# Side-chain swaps in a minibinder against a RICIN domain protein

The target is a RICIN domain-containing protein from Alteromonadaceae.

Target sequence: MHLIWRAACVICLGLYGDLARAIDNGVYTIQSVHSGKLIEVGGANTADGANVNQWPANNHNTQKWMITLQSDGYYSVINLNSGKALEVFDWSTANGANVVQYEDNGLASQRWQINELGNGTVNFINKHSGKALDLYGFDTSDGANIAQWDYWGGDAQHWQLSKLANVEGAPWDPSTTNGSVSHWPLTGSLVTHDPTLG

Starting binder sequence: MSEGEAKYTAEHAVMAYRFRSPTDIRALESLLALINEEELEEVIEALYEVSDDEEEAERTREYLEEAFEEVQERLRRA

This is the structural model for those sequences.
């Protein structure tokens, strides 16, 4: 009885651990289900408050986001180019409030619940406002704005995640590293072997 | 059309009417390109639910109807 119960508990914990995780830590592109375009920070801008928009895929680091689970059970979403966090501007709880990048401070406006909807499709719900990341007005144009809005389940609030790289070790913590993206470990980018150099 | 989609579209109509910014206008026009006349009636009903000012709702409705006609005309030409 005791041994069977302990073995069953271990198996259940292993299964729950694998099935419960929505999003592994990693570097991703974030694609609108509606437009097929990627979330970016326009113009390779690295400033606080720089706008977040959509643009056709171009493989630039401005379209790549480090998504990591934090100790509070929410995710940070960090732009690979700037090292800055996806944030709802100015602590807003309003529909249509802008989404920007800002120095990561770990506060609730920079934390996101990410819910799997199937086939790598997710939503993002802001911890502070409870509102969804939204392609403003279903606008499919290049440079169309990204904002927050009450979640209702339209395709402008659904995003396809595509994983580009693993993130090894503990979740990124900008308070200990000054927020530089150049310090992030990327597993696939460091493997270069030249047997002539040793 | 879902209740959520109708309210979303109505609220965008209010934003476009109030602010007249290119971003708000383009957002409303993008939404209107996805609906038909029956769905427009659902949006108009939702407009009166989300608005707390009857006079603004009436003016927003007129604006919304005009915008819908313009979007439909563009779609016919394309």
């Amino acid at each position: 009885m005791h041994l069977i119960w302990r073995a069953a508990c271990v198996i259940c914990l292993g299964l729950y651990g694998d099935l419960a995780r929505a999003i592994d830590n990693g570097v991703y592109t974030i694609q609108s289900v509606h437009s097929g375009k990627l979330i970016e920070v326009g113009g390779a801008n690295t400033a606080d408050g720089a706008n977040v928009n959509q643009w056709p895929a171009n493989n630039h680091n401005t379209q790549k986001w480090m998504i990591t689970l934090q100790s509070d059970g929410y995710y940070s979403v960090i732009n690979l180019n700037s090292g800055k966090a996806l944030e709802v501007f100015d602590w807003s709880t309003a529909n249509g409030a802008n989404v920007v990048q800002y120095e990561d401070n770990g506060l609730a406006s920079q934390r996101w619940q990410i819910n799997e909807l199937g086939n790598g499709t997710v939503n993002f719900i802001n911890k502070h406002s409870g509102k969804a990341l939204d392609l403003y007005g279903f606008d499919t144009s290049d440079g169309a704005n990204i904002a927050q809005w009450d979640y209702w389940g339209g395709d402008a609030q659904h995003w396809q995640l595509s994983k580009l790289a693993n993130v090894e070790g503990a979740p990124w913590d900008p308070s200990t590293t000054n927020g530089s993206v150049s310090h992030w470990p990327l597993t696939g980018s460091l493997v270069t072997h030249d047997p002539t150099l040793g | 059309m879902s209740e959520g989609e109708a309210k979303y579209t109505a609220e965008h109509a209010v934003m476009a009417y109030r602010f007249r910014s290119p971003t708000d206008i383009r957002a409303l026009e993008s939404l209107l390109a996805l609906i038909n006349e029956e769905e427009l009636e659902e949006v108009i009903e939702a407009l009166y639910e989300v608005s707390d000012d009857e006079e603004e709702a009436e003016r927003t409705r007129e604006y919304l109807e005009e915008a819908f006609e313009e979007v439909q005309e563009r779609l016919r030409r394309a």

All structures and binding outcomes here are computational predictions, and none has been measured.

## The contact faces of helices 1 and 2

With the starting binder as the template, what do E11D and R26L do?

Result: Computed binding goes down sharply, and no reliable complex is predicted. In the template, Glu11 hydrogen-bonds to target Asn95 and Trp149, while Arg26 forms a salt bridge with target Asp139. Aspartate has less reach and leucine has no charge, so either swap could be responsible.

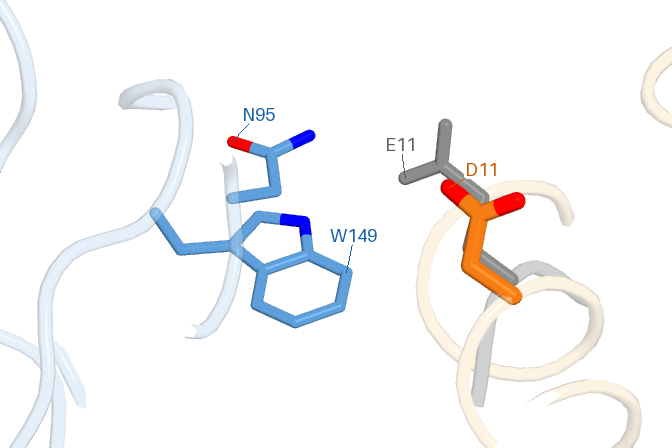
E11D beside target Asn95 and Trp149, with the old side chain gray, the new one orange and target residues blue. Only one of the repeated predictions is pictured each time, with dashes for its possible hydrogen bonds; a bond that most other predictions lack is treated as absent in the text.

How do A27G and L31E fare on helix 2?

Result: Computed binding falls steeply, leaving the binder's placement uncertain. Ala27 rests against target Tyr136, and Leu31 against target Gly137 and Phe138. Glycine can loosen a helix, and glutamate brings charge to a nonpolar patch, but their effects cannot be separated here.

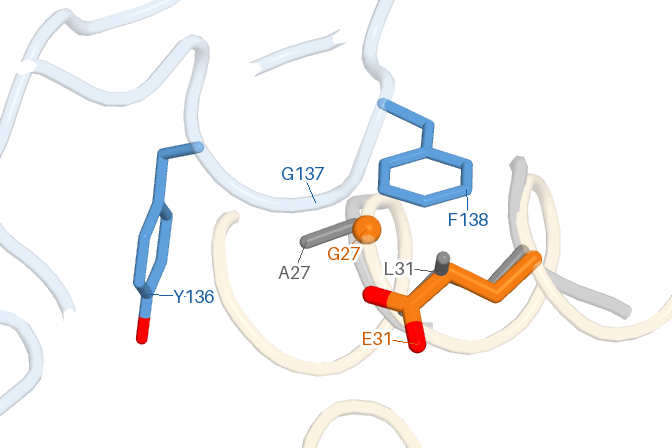
A27G and L31E near target Tyr136, Gly137 and Phe138.

What happens with H12W on helix 1?

Result: Computed binding goes down. His12 nestles among target Tyr136, Gly137 and Trp149, whereas the variant has no dependable docking position. Tryptophan may be too large for this space.

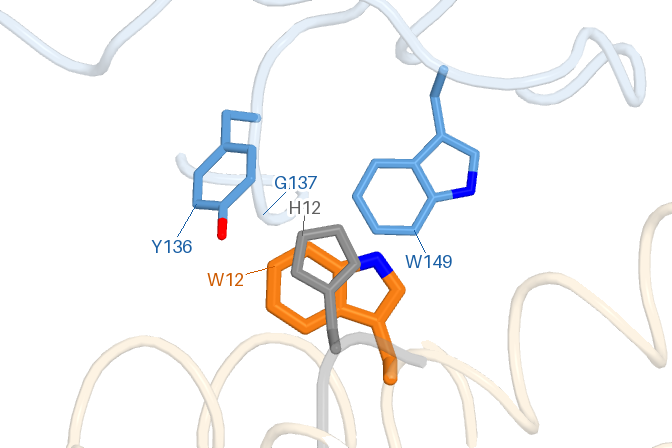
H12W among target Tyr136, Gly137 and Trp149.

What about A27K together with S30H?

Result: There is a large drop in computed binding, with no convincing bound structure. Lysine replaces the small methyl group facing target Tyr136, and histidine replaces a serine that only grazes target Gly137, Phe138 and Asp139. Crowding at either position is plausible.

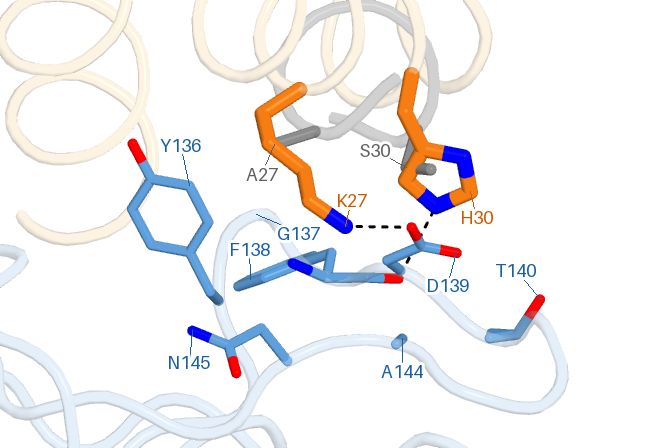
A27K and S30H with target residues including Tyr136, Phe138 and Asp139.

How does the binder respond to Y8H and L31Y?

Result: Computed binding goes far down, and the complex becomes uncertain. Tyr8 hydrogen-bonds to target Asp134 and the Gly137 backbone while lying against target Phe138, Trp149 and Trp152. The shorter histidine probably cannot span these partners, and tyrosine may fit poorly where Leu31 meets target Gly137 and Phe138.

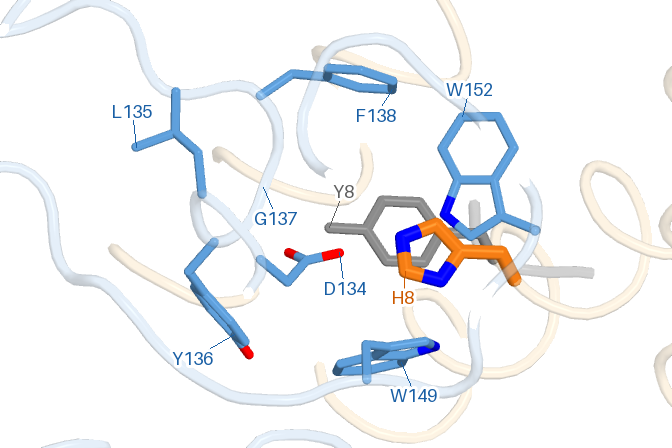
Y8H amid target residues including Asp134, Gly137, Phe138, Trp149 and Trp152.

## Around target Trp152, Tyr136 and Asn95

What does G4V do near the start of helix 1?

Result: Computed binding goes up, and this variant becomes the template. Gly4 scarcely reaches target Trp152, but valine settles against its ring, a nonpolar contact that may explain the gain. Elsewhere, binder Met15 gains contact with target Tyr136, and binder Glu11 loses its hydrogen bond to target Trp149.

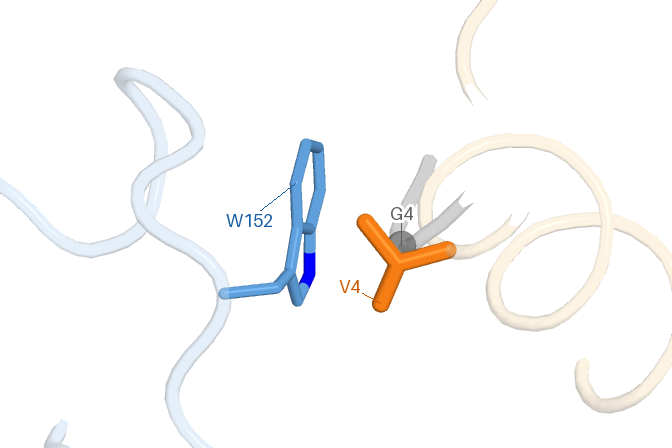
G4V next to target Trp152.

What is the effect of A27N alone?

Result: Computed binding drops heavily, and the binder cannot be placed reliably. Asparagine is larger and more polar than alanine, and the spot against target Tyr136 may offer its amide neither room nor a partner.

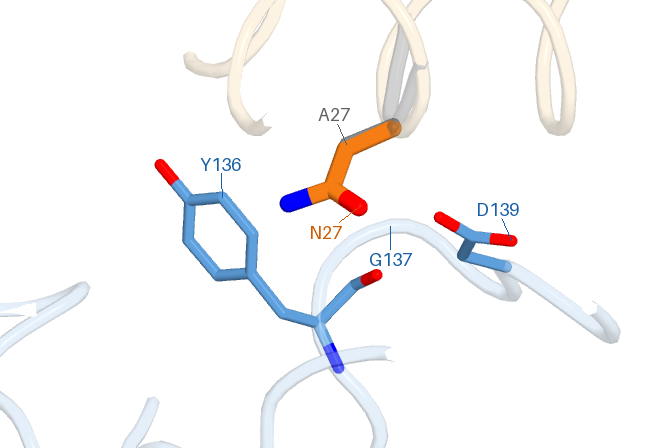
A27N overlaid on the template's pose, near target Tyr136, Gly137 and Asp139.

How does E11H fare on helix 1?

Result: Computed binding goes down by a wide margin, with no trustworthy complex. Glu11 in this template hydrogen-bonds to target Asn95 and lies along target Trp149. Histidine probably cannot match the reach and flexibility with which glutamate presents its carboxylate.

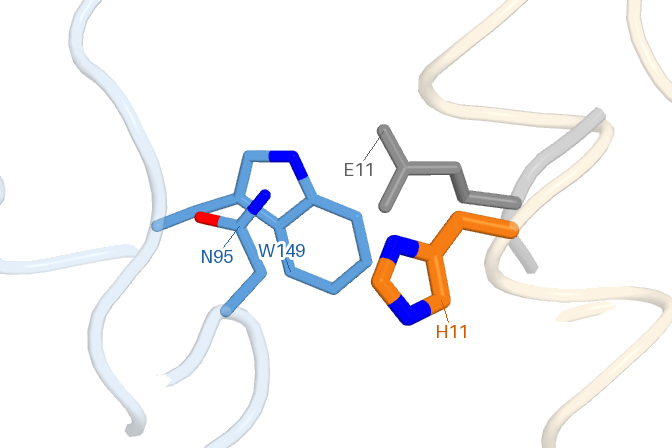
E11H beside target Asn95 and Trp149.

What follows from pairing M15F with S30P?

Result: Computed binding falls sharply, and the docking is unresolved. Met15 touches target Tyr136 and Trp149, and Ser30 now touches target Asp139. Proline tends to disrupt helices, making it the likelier culprit, though the pair does not prove it.

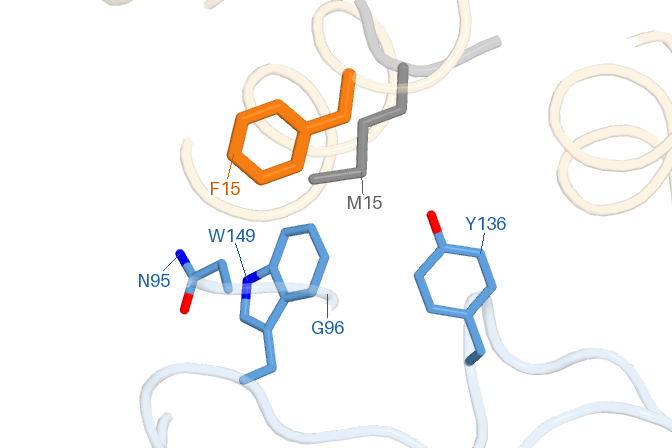
M15F overlaid on the template's pose, near target Asn95, Gly96, Tyr136 and Trp149.

What does the nonpolar swap A27L do?

Result: Computed binding goes down steeply, again without a reliable complex. Leucine keeps the nonpolar character of the alanine facing target Tyr136 but adds bulk. Together with A27N, this suggests that space is tight whatever the polarity.

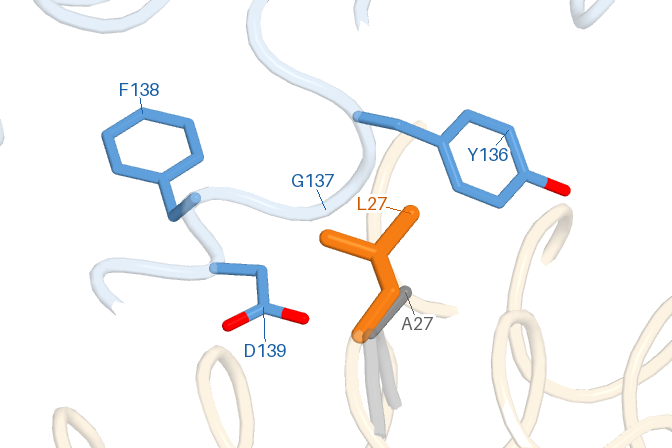
A27L overlaid on the template's pose, beside target Tyr136 through Asp139.

## The target's aromatic patch and neighboring aspartates

How do Y8F and D24Q work together?

Result: The loss in computed binding is large, and no bound arrangement is well supported. Tyr8 hydrogen-bonds to target Asp134 and the Gly137 backbone, and binder Asp24 to target Tyr136. Phenylalanine lacks the hydroxyl, while glutamine changes both length and charge, so either swap could break polar contacts.

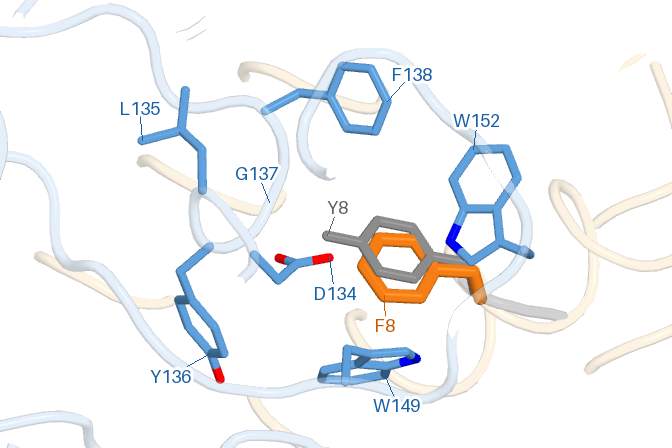
Y8F overlaid on the template's pose, with target residues including Asp134, Gly137, Trp149 and Trp152.

What happens when E5M accompanies M15F?

Result: Computed binding rises, and both swaps enter the template. Glu5 touches target Trp152 alone, whereas Met5 also reaches target Phe138. Phe15 keeps methionine's contact with target Trp149 and trades target Tyr136 for Asn95. Both new side chains plausibly suit this aromatic surface, though neither can take sole credit. The gain also points further toward proline as the trouble in the M15F and S30P variant.

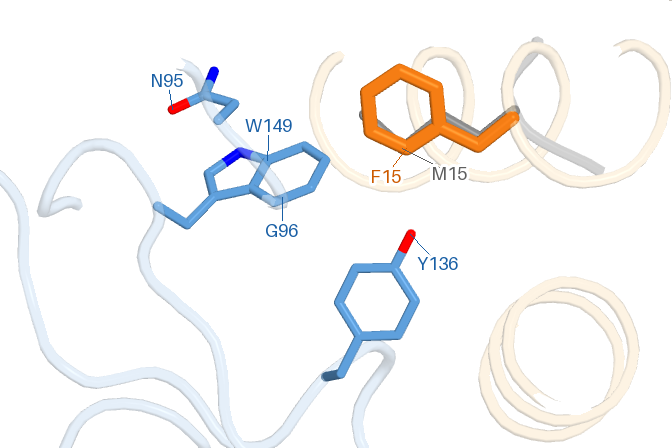
M15F near target Asn95, Gly96, Tyr136 and Trp149.

What about R26H with S30P on helix 2?

Result: Computed binding plunges, and the binder's position becomes uncertain. In the template, target Asp139 forms a salt bridge with binder Arg26 and a hydrogen bond with binder Ser30. Histidine is shorter than arginine and mostly neutral, while proline lacks a hydroxyl and may bend the helix. Both could contribute.

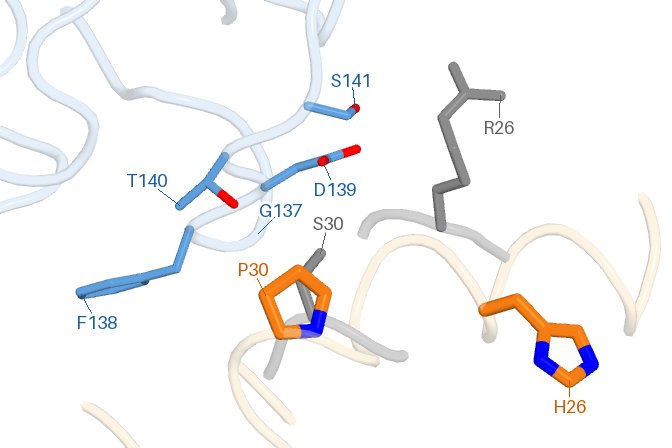
R26H and S30P overlaid on the template's pose, beside target Gly137 through Ser141.

## Along helix 1 and across to helix 2

What does the reversal V4G do in this template?

Result: Computed binding goes up greatly, and Gly4 is carried forward. Position 4 gives up most of its contact with target Trp152, while binder Tyr8 gains a hydrogen bond to the backbone of target Leu135. Since valine is favored before Met5 and Phe15 arrive, the preference appears to depend on those neighbors. Glycine may now let the helix seat differently, but the contacts do not fully explain the reversal.

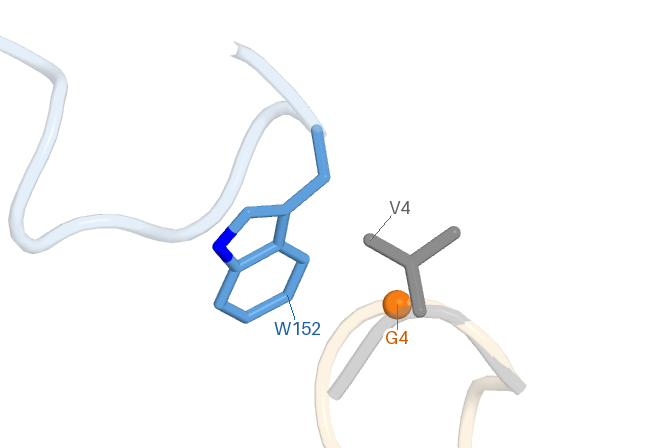
V4G beside target Trp152, with the old binder laid onto the new pose.

How does Y8F fare on its own?

Result: Computed binding goes down sharply. The ring still touches target Asp134, Phe138, Trp149 and Trp152, but the hydrogen bonds to target Asp134 and the Leu135 and Gly137 backbone vanish. Binder Glu11 also loses its bond to target Asn95, and binder Ser30 its contact with target Asp139. Only a hydroxyl is removed, so it likely helps position the wider interface.

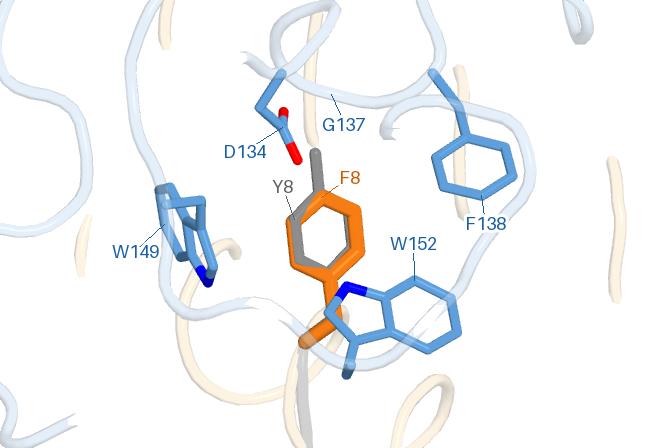
Y8F among target Asp134, Gly137, Phe138, Trp149 and Trp152, with the old binder laid onto the new pose.

What is the effect of F19I, farther along helix 1?

Result: Computed binding holds about level, and the template keeps Phe19. Neither side chain contacts the target consistently, which probably explains the indifference.

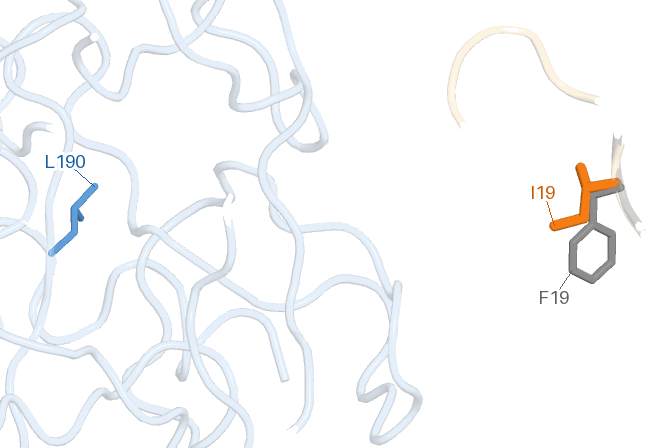
F19I shown with target Leu190.

What does L31N do on helix 2?

Result: Computed binding falls a long way. Leu31 lies against target Gly137 and Phe138. Asparagine still touches Gly137 and adds a hydrogen bond to its backbone, but loses Phe138. The new bond apparently cannot repay the lost nonpolar contact.

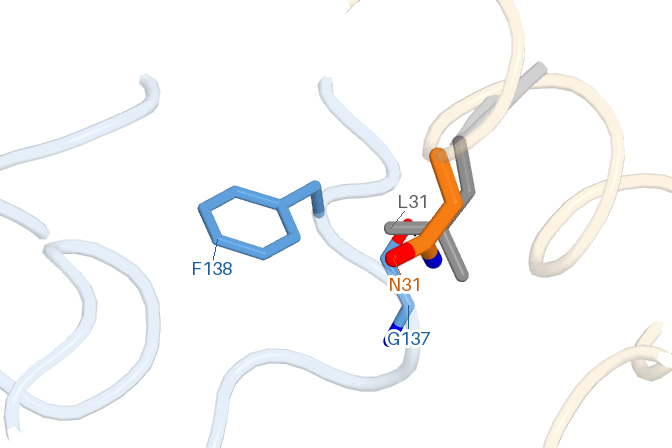
L31N beside target Gly137 and Phe138.

## The whole interface

The best design carries E5M and M15F, with position 4 back at glycine. Its computed binding is far above the starting binder's, and its interface is predicted with confidence.

Final sequence: MSEGMAKYTAEHAVFAYRFRSPTDIRALESLLALINEEELEEVIEALYEVSDDEEEAERTREYLEEAFEEVQERLRRA

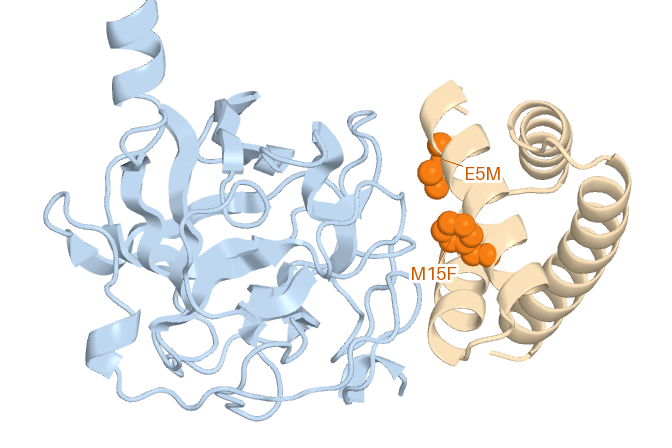
The final complex, with the target pale blue, the binder pale orange and the E5M and M15F side chains as orange spheres.

On binder helix 1, the predictions favor tyrosine at position 8, with its ring among target Phe138, Trp149 and Trp152 and its hydroxyl bonding to target Asp134 and the nearby backbone. They also favor Glu11 reaching target Asn95 and Trp149, and His12 rather than tryptophan beside target Tyr136. The nonpolar Met5 and Phe15 are favored as a pair, and with them present, glycine beats valine at position 4.

On helix 2, the predictions favor a small alanine at position 27 against target Tyr136 and a nonpolar leucine at 31 against target Phe138, which binder Leu34 also touches. The best design retains Thr23 and Asp24 at target Tyr136, and Arg26 and Ser30 at target Asp139, though none of these four is tested alone.

The predictions argue against removing the Tyr8 hydroxyl, replacing Glu11 with histidine, enlarging position 27 or making position 31 polar. Proline at position 30 also looks worth avoiding, although that evidence comes only from paired swaps.